# An antibody Fv against a cyanobacterial ferritin-like protein

The site on this ferritin-like diiron domain-containing protein from Cyanophyceae poses a problem of mixed chemistry. Its helices place nonpolar side chains among acidic and basic ones, with a glutamine-rich loop alongside, so a binder must cover hydrocarbon surface while accommodating nearby charges. All structures and binding effects here are model predictions, and experiments might show otherwise.

Target sequence: MAESNGNSQQPISDLEYDFLTVLHNKAEAVRAYETYIQDAQEANSQPCVELFQKLRQSEMEQAQEIRHHLQEVMQHGKM

Starting Fv: VH: QVQLVESGGGVVQPGRSLRLSCAASGFTFSSYDMHWVRQAPGKGLEWVAIIKYDGILKYYADSVKGRFTISRDNSKNTLHLQMNSLRAEDTAIYYCARLYLLPPKEMTEDNSPVWGQGTTVTVSS VL: QSVLTQPPSVSEAPRQRVTISCSGSSSDIGLTGANWYQQFPGKAPKLLIYYSGQRPSGVSDRFSGSKSGTSASLAISGLQSEDEAYYYCAATDILELKYVFGGGTKLTVL

Predicted structure:
Amino acid sequence: MAESNGNSQQPISDLEYDFLTVLHNKAEAVRAYETYIQDAQEANSQPCVELFQKLRQSEMEQAQEIRHHLQEVMQHGKM
Amino acid sequence: QVQLVESGGGVVQPGRSLRLSCAASGFTFSSYDMHWVRQAPGKGLEWVAIIKYDGILKYYADSVKGRFTISRDNSKNTLHLQMNSLRAEDTAIYYCARLYLLPPKEMTEDNSPVWGQGTTVTVSS
Amino acid sequence: QSVLTQPPSVSEAPRQRVTISCSGSSSDIGLTGANWYQQFPGKAPKLLIYYSGQRPSGVSDRFSGSKSGTSASLAISGLQSEDEAYYYCAATDILELKYVFGGGTKLTVL
Repeated sequence: MAESNGNSQQPISDLEYDFLTVLHNKAEAVRAYETYIQDAQEANSQPCVELFQKLRQSEMEQAQEIRHHLQEVMQHGKM
Repeated sequence: QVQLVESGGGVVQPGRSLRLSCAASGFTFSSYDMHWVRQAPGKGLEWVAIIKYDGILKYYADSVKGRFTISRDNSKNTLHLQMNSLRAEDTAIYYCARLYLLPPKEMTEDNSPVWGQGTTVTVSS
Repeated sequence: QSVLTQPPSVSEAPRQRVTISCSGSSSDIGLTGANWYQQFPGKAPKLLIYYSGQRPSGVSDRFSGSKSGTSASLAISGLQSEDEAYYYCAATDILELKYVFGGGTKLTVL
């Protein structure tokens, strides 16, 4: 029987995968906001520039929080 | 039946440009992110760029950022790499690849990475 | 930019077991784990392992992988001459949205 698959490492857990998926989405949002900021600058709308900068910063802060929780899940299996 | 076929490689002098193309078939191209990966003669694999499935977000290796532009045409199932200001260190086989930054939780042969056979770019004086 | 470090070569006798190491960082292997590719000369790479220890359907269970902290390992048991190839680890720097390959390891079966 194929024992080597079960002896090396457990499959990625649902919780780990969920955290990775959220982290990926937030990293992409940060990149998208960079484009939105440029678009607002080209439209000469300083209020929209400031809003998109704030939203981008919020995504970055959330990404760091998710990273921390993912590290805890990987070390302890749970939070 | 899933297939990726690169074209557009050749021999060019430094400072010149080339445009690579990749024709995709056998899968729903517009559902997948696409990558370029290169391999210099006698060297290892080097990731070059990704373009997301809808063509909006693009990310590049530092070594090519500002010189290369990845693009796609989902209506024609094609991926492209515009390579400007070519240097000798850009000499490589260039692979078109269906890869994942974040793999699906479970992979089968149906959703596994797919690579083309590559197209050769030689940048030489 | 992330860097993955592999030994340039490893060798082992037929039917034995070999391991290939890959050293990364907390921003790549430490978060997303490692993928492993096999490449024969003149051929495109083939995925053997993803998320450090999972195999796609159709990959032999002689190939296995693991991760410890920021490092990953590929193990090949029951070595065969057909296993002679280059092996690459890869990982994603997910916050920078970049993919990275290690330098590759040439496996020789003596």

Numbering is sequential along each chain. The prefixes H: and L: mark the binder's heavy and light chains, and unprefixed residues belong to the target. Each variant is made from and compared with the parent, the best design up to that point.

## The helical face and its margins

In the starting design, H:Lys105 lies against Ile12 and Tyr17 and forms a salt bridge with Asp14, while L:Leu97 covers Ala27, Glu28 and Arg31. After H:p.Lys105Met + L:p.Leu97Val, the binder is predicted to hold the target more loosely than the parent does. Methionine keeps the packing but cannot pair with Asp14, and the shorter valine no longer reaches Arg31. Either loss could outweigh the contacts gained elsewhere.

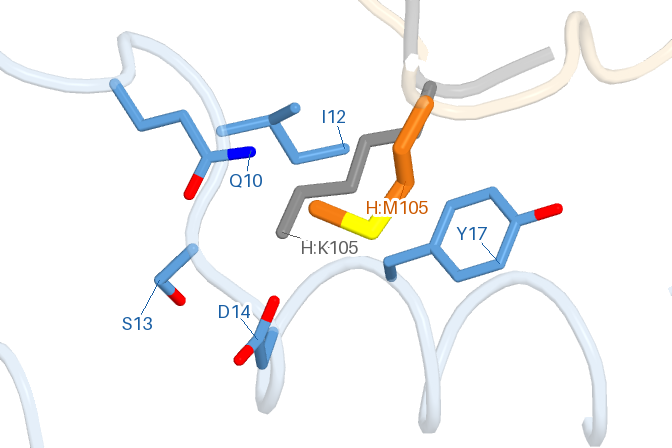
H:p.Lys105Met near Ile12, Asp14 and Tyr17, with the old side chain gray, the new one orange and target residues blue. Here and below, any dashes link polar atoms that lie close in one sampled model; only those that persist from model to model count as bonds in the text.

H:p.Leu102Asn + L:p.Leu31Gly replaces one leucine resting on Leu20, Thr21 and His24 and another touching Arg67. The variant shows far poorer predicted binding, and no reliable complex emerges. Both mutations remove nonpolar surface, a plausible cause, but their shares cannot be separated.

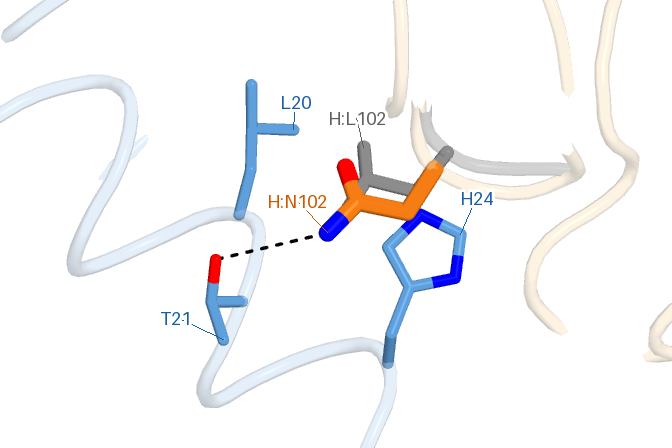
H:p.Leu102Asn beside Leu20, Thr21 and His24.

Next, H:p.Tyr59Leu + L:p.Ser27Thr is examined. H:Tyr59 contacts Glu28 and Arg31, whereas L:Ser27 only grazes Arg67. Predicted binding is enhanced, and this variant becomes the parent. H:Leu59 retains Arg31 alone, L:Thr27 remains peripheral, and H:Lys52 gains a hydrogen bond to His24. The tyrosine ring appears dispensable, although these small shifts do not clearly explain the gain.

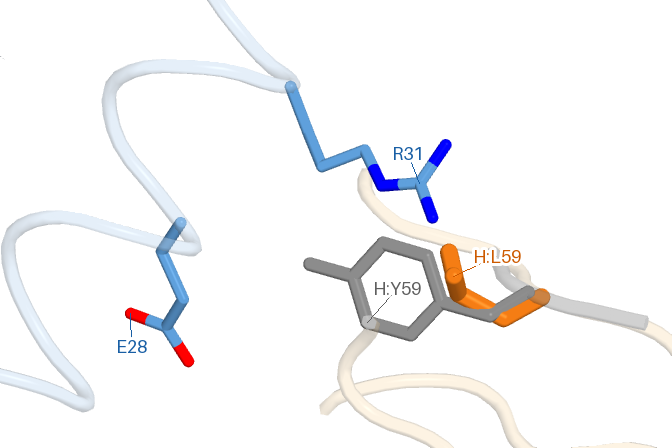
H:p.Tyr59Leu beside Glu28 and Arg31.

## The light-chain loops around Arg67 and Gln9

In this parent, L:Leu31 rests on Arg67 and Leu70, and L:Ser52 brushes Gln9. Introduced together, L:p.Leu31Pro + L:p.Ser52Thr is a setback for predicted binding. Proline only skims Leu20, Leu70 and Met74, threonine makes no stable contact, and the backbone hydrogen bond between L:Lys67 and Gln9 disappears. Proline's compact, rigid ring may be poorly suited to engaging Arg67.

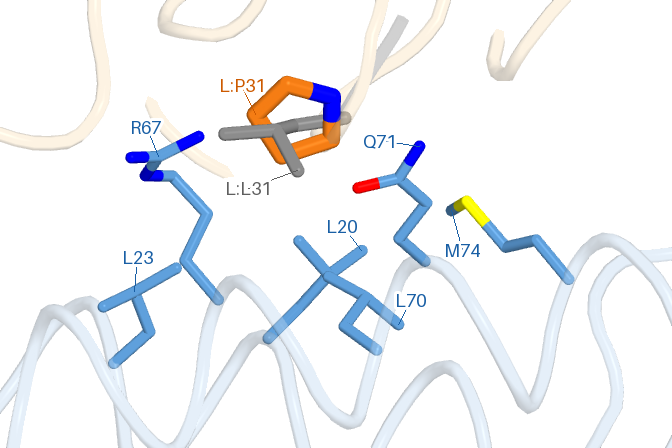
L:p.Leu31Pro among Leu20, Arg67, Leu70 and Met74.

H:p.Leu59Ile + L:p.Leu31Glu + L:p.Gly53Tyr + L:p.Leu95Trp alters residues that touch, respectively, Arg31, Arg67 and Leu70, Gln9 (faintly), and Leu23. Predicted affinity increases relative to the parent, and all four mutations are carried forward.

L:Trp95 spreads across Leu23, Lys26, Ala27, Val30, Met60, Ala63 and Arg67, and makes a backbone hydrogen bond with Arg31. Its broad indole ring suits a patch built from small nonpolar residues and the hydrocarbon stems of basic ones. L:Glu31 forms a salt bridge with Arg67, while H:Ile59 and L:Tyr53 touch the target only lightly. Nearby, L:Gly30 gains a backbone hydrogen bond to Gln71, though hydrogen bonds from L:Ser26, L:Lys67 and L:Glu96 are lost. The tryptophan and salt bridge are likely contributors, but neither is tested alone.

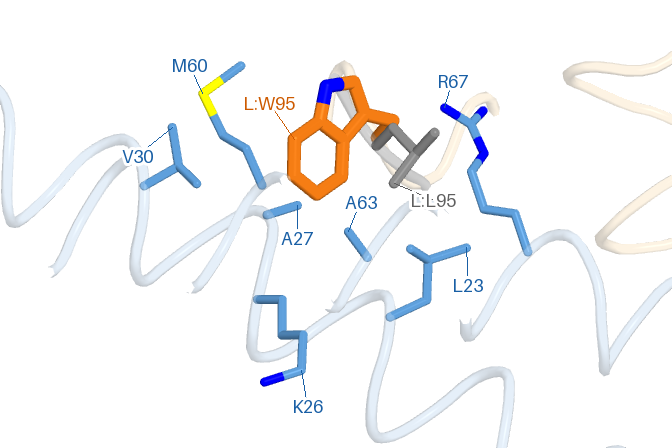
L:p.Leu95Trp with Leu23, Lys26, Ala27, Val30, Met60, Ala63 and Arg67.

L:Tyr51 sits against Ile12 and Tyr17, while H:Pro104, L:Ser26 and L:Thr27 make glancing contacts with Tyr17, Gln71 and Arg67, respectively. After H:p.Pro104Glu + L:p.Ser26Phe + L:p.Thr27Glu + L:p.Tyr51Pro, the modelled binder holds on much more loosely than the parent, and its placement becomes uncertain. Losing the tyrosine ring may matter, as may the loop changes expected from removing one proline and adding another.

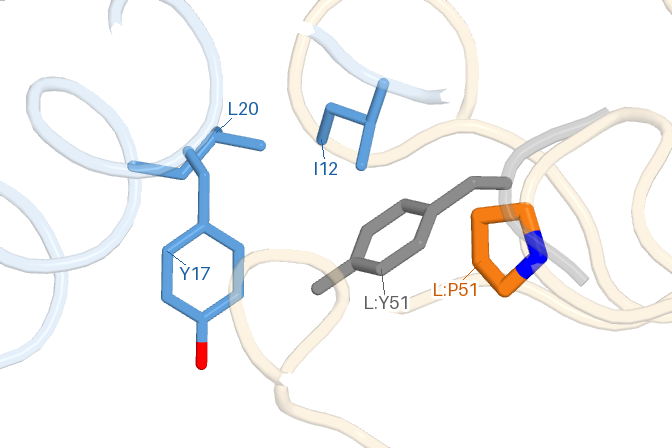
L:p.Tyr51Pro overlaid on the parent's pose, near Ile12, Tyr17 and Leu20.

## The central helix and the N-terminal loop

H:p.Leu57Gly + L:p.Leu97Ile changes two leucines that both contact Glu28 and Arg31, with L:Leu97 also covering Ala27. The variant shows poorer predicted binding. Isoleucine preserves the partners of L:Leu97, whereas glycine loses steady contact with the target. The missing side chain is the likelier cause, since leucine can lie along the hydrocarbon portions of these charged residues.

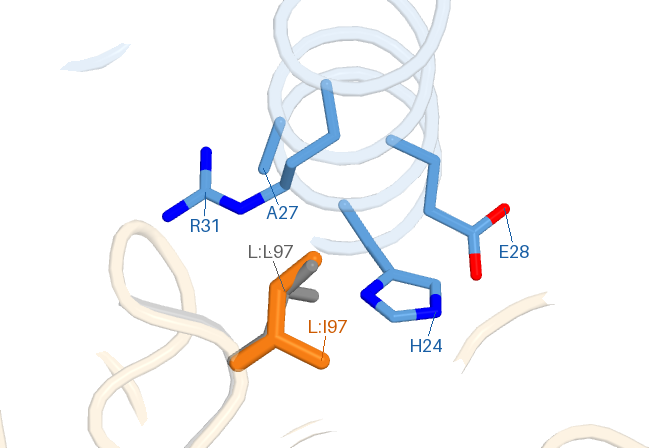
L:p.Leu97Ile beside His24, Ala27, Glu28 and Arg31.

Here L:p.Glu31Leu + L:p.Tyr53Gly + L:p.Gln54Leu + L:p.Trp95Leu is examined. It restores three starting residues, at the Arg67 salt bridge, the Gln9–Gln10 margin and the tryptophan patch. It also replaces L:Gln54, which touches Pro11 and hydrogen-bonds to the Ile12 backbone. Predicted binding is diminished. L:Leu95 reaches only Leu23, L:Leu31 trades the salt bridge for packing, and L:Leu54 keeps Pro11 but has no polar group for Ile12. The loss probably reflects both reduced coverage and missing polar bonds.

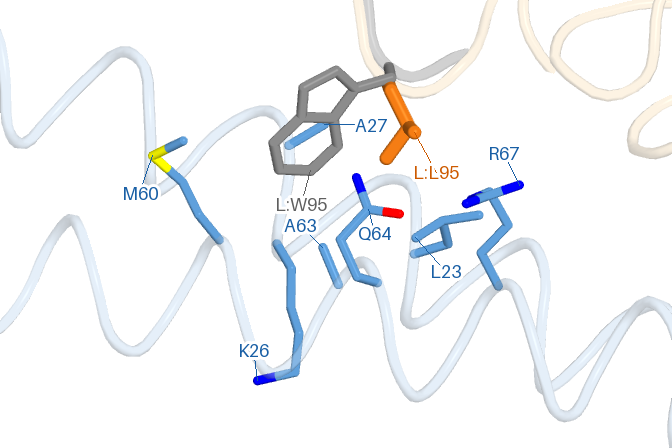
L:p.Trp95Leu with Leu23, Ala27, Met60, Ala63 and Arg67.

H:Leu101 lies at the edge of His24, and L:Gln54 engages Pro11 and Ile12. Introducing H:p.Leu101Gln + L:p.Gln54Trp sets predicted binding back. H:Gln101 hydrogen-bonds to His24, and L:Trp54 both rests on Pro11 and bonds to its backbone. However, the Ile12 hydrogen bond goes, as do the contacts of L:Tyr51 with Tyr17 and L:Gly30 with Gln71. The new interactions seem not to repay those displaced.

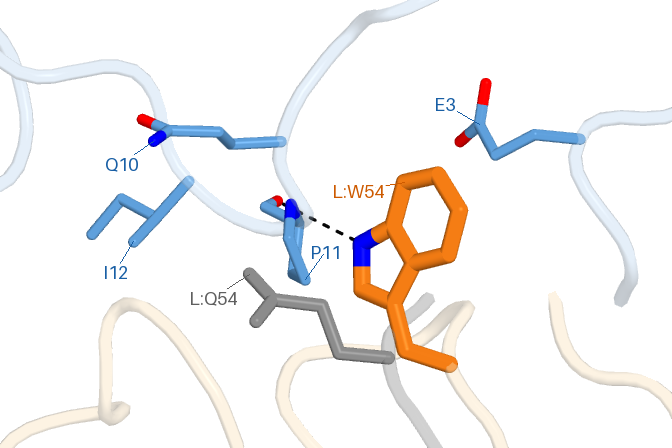
L:p.Gln54Trp beside Gln10, Pro11 and Ile12.

L:p.Tyr53Gln + L:p.Trp95Val replaces the tyrosine skimming Gln9 and Gln10 and the tryptophan spanning the helices. Predicted affinity falls far below the parent's. L:Gln53 gains packing against Gln9 and a hydrogen bond to the Gln10 backbone, but L:Val95 touches only Arg67, and L:Leu97 loses Arg31. Since the glutamine adds contacts, the uncovered patch at position L:95 is the more probable cause.

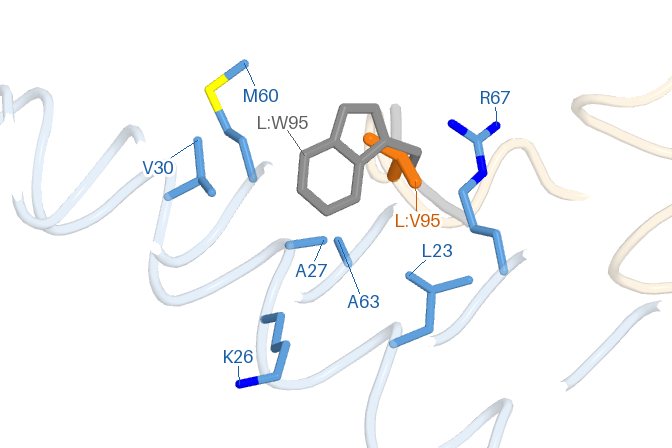
L:p.Trp95Val with Leu23, Lys26, Ala27, Val30, Met60, Ala63 and Arg67.

H:p.Ile59Leu + L:p.Tyr51Gly + L:p.Tyr53Trp + L:p.Gln54Arg combines a swap at the fringe of Arg31 with changes to three neighbours that face Gln9 through Ile12 and Tyr17. After these mutations, the binder is expected to grip more loosely than the parent. L:Trp53 covers Gln9, Gln10 and Pro11 and bonds to the Gln10 backbone, and H:Leu59 stays marginal. L:Gly51, however, abandons Ile12 and Tyr17, and L:Arg54 lacks the Ile12 hydrogen bond. Extra contact farther out along the target loop apparently does not compensate.

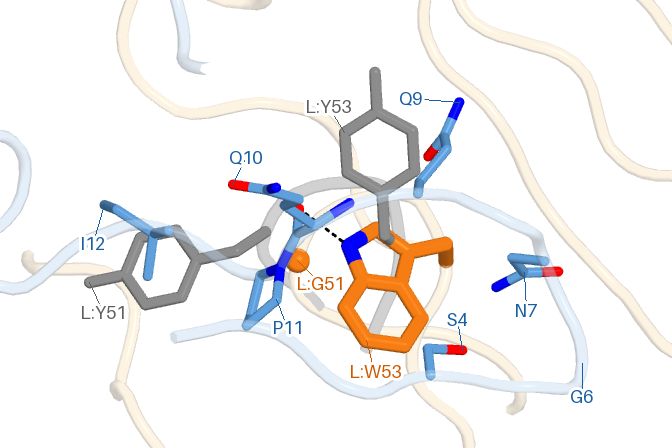
L:p.Tyr53Trp and L:p.Tyr51Gly beside Gln9, Gln10, Pro11 and Ile12.

L:p.Tyr51Met + L:p.Tyr53Leu + L:p.Gln54Leu + L:p.Trp95Tyr alters the same three neighbours along with the tryptophan between Leu23 and Met60. This variant shows poorer computed binding. Methionine maintains contact with Ile12 and Tyr17, and both leucines meet Pro11, but the Ile12 hydrogen bond is again absent. L:Tyr95 reaches only Ala27, Ala63 and Arg67, suggesting that a smaller aromatic ring cannot fully stand in for indole.

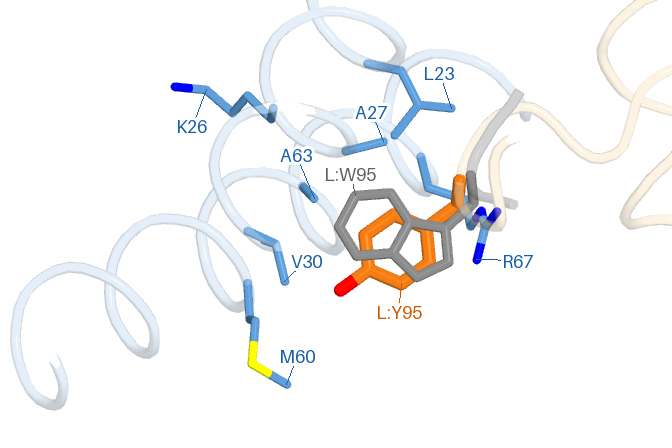
L:p.Trp95Tyr with Leu23, Ala27, Val30, Met60, Ala63 and Arg67.

## The CDR3 loops around His24

The next pair examined is H:p.Leu102Arg + L:p.Leu97Tyr. H:Leu102 covers Leu20 and His24, and L:Leu97 covers Ala27, Glu28 and Arg31. Predicted binding is greatly diminished, with no dependable arrangement of the complex. As with the earlier asparagine, a polar side chain at H:102 may be ill-suited to Leu20, although the bulkier tyrosine could also interfere.

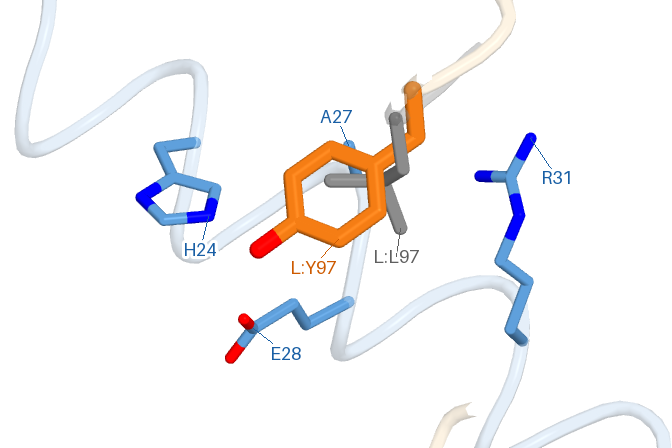
L:p.Leu97Tyr overlaid on the parent's pose, near His24, Ala27, Glu28 and Arg31.

H:Lys105 pairs with Asp14 beside Ile12 and Tyr17, and L:Ile94 sits on Leu23 and His24. Introduced into this binder, H:p.Lys105Ile + L:p.Ile94Arg is a major setback for predicted binding, leaving the docking unresolved. Isoleucine cannot form the salt bridge, and arginine brings a long, charged side chain to a partly nonpolar surface. Either could be responsible.

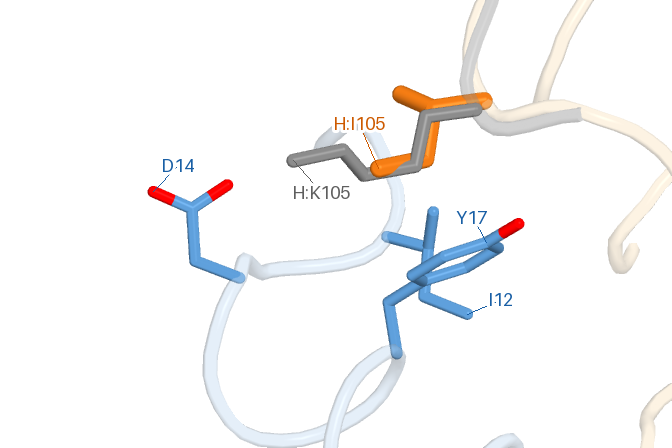
H:p.Lys105Ile overlaid on the parent's pose, near Ile12, Asp14 and Tyr17.

H:p.Ile59Asp + H:p.Leu101Phe + H:p.Lys105Ile + L:p.Ile94Gly changes the light contacts with Arg31 and His24, the Asp14 salt bridge, and the packing against Leu23 and His24. Predicted affinity drops steeply relative to the parent, and the model cannot place the binder with confidence. This variant also removes both H:Lys105 and L:Ile94, which is consistent with their importance but isolates neither.

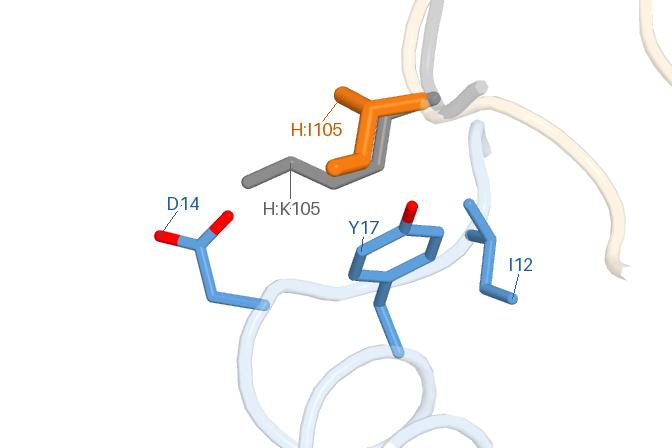
H:p.Lys105Ile from this four-mutation variant, overlaid on the parent's pose near Ile12, Asp14 and Tyr17.

L:p.Ile94Val + L:p.Leu97Phe shortens the side chain on Leu23 and His24 and enlarges the one on Ala27, Glu28 and Arg31. Afterwards, the binder is predicted to hold on more loosely than the parent does. Both positions keep their partners, L:Val94 adds a backbone hydrogen bond with His24, and L:Phe97 also reaches His24. H:Leu57 loses Glu28, but the contacts do not clearly account for the decline.

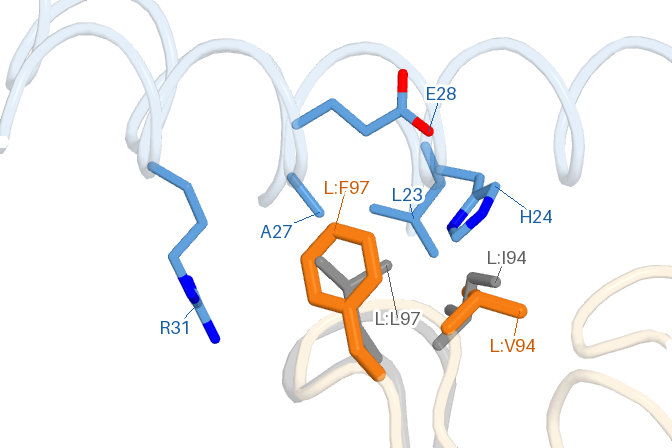
L:p.Leu97Phe and L:p.Ile94Val with Leu23, His24, Ala27, Glu28 and Arg31.

## The resulting interface

The best design overall is H:p.Tyr59Ile + L:p.Ser27Thr + L:p.Leu31Glu + L:p.Gly53Tyr + L:p.Leu95Trp relative to the start. It is predicted to bind better than the starting Fv, with a confidently modelled interface.

Final Fv: VH: QVQLVESGGGVVQPGRSLRLSCAASGFTFSSYDMHWVRQAPGKGLEWVAIIKYDGILKIYADSVKGRFTISRDNSKNTLHLQMNSLRAEDTAIYYCARLYLLPPKEMTEDNSPVWGQGTTVTVSS VL: QSVLTQPPSVSEAPRQRVTISCSGSSTDIGETGANWYQQFPGKAPKLLIYYSYQRPSGVSDRFSGSKSGTSASLAISGLQSEDEAYYYCAATDIWELKYVFGGGTKLTVL

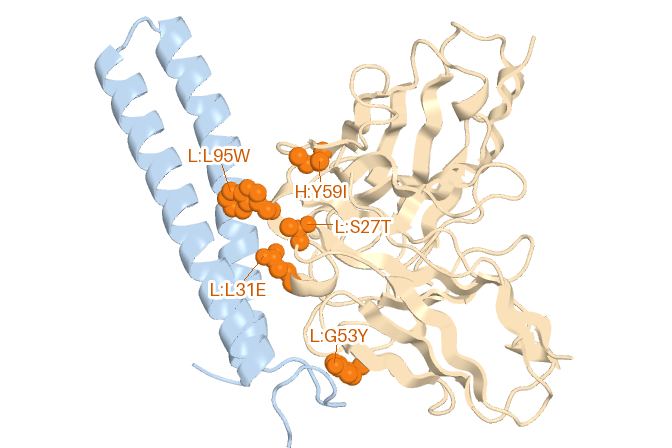
The whole final complex, with the target pale blue, the binder pale orange and side chains that differ from the start as orange spheres.

The predictions favor a nonpolar centre bordered by matched charges, though every variant combines mutations and individual roles remain inferences. At the centre, they favor tryptophan at L:95 across the patch from Leu23 to Ala63, with medium-sized aliphatic residues around it: H:Leu102 on Leu20 and His24, L:Ile94 on Leu23 and His24, and L:Leu97 and H:Leu57 along Glu28 and Arg31.

At the border, the favored design pairs H:Lys105 with Asp14, H:Lys52 with Glu28, L:Glu31 with Arg67, and L:Glu96 with Arg31. Toward the target's N-terminal loop, it keeps L:Tyr51 against Ile12 and Tyr17, and L:Gln54 as a hydrogen-bonding partner for the Ile12 backbone.

The predictions disfavor shrinking L:Trp95, removing the charge of H:Lys105, placing polar or charged residues at H:102 or arginine at L:94, and cutting packing side chains down to glycine. In these models, new contacts at the edge of the site do not make up for losing the central ones.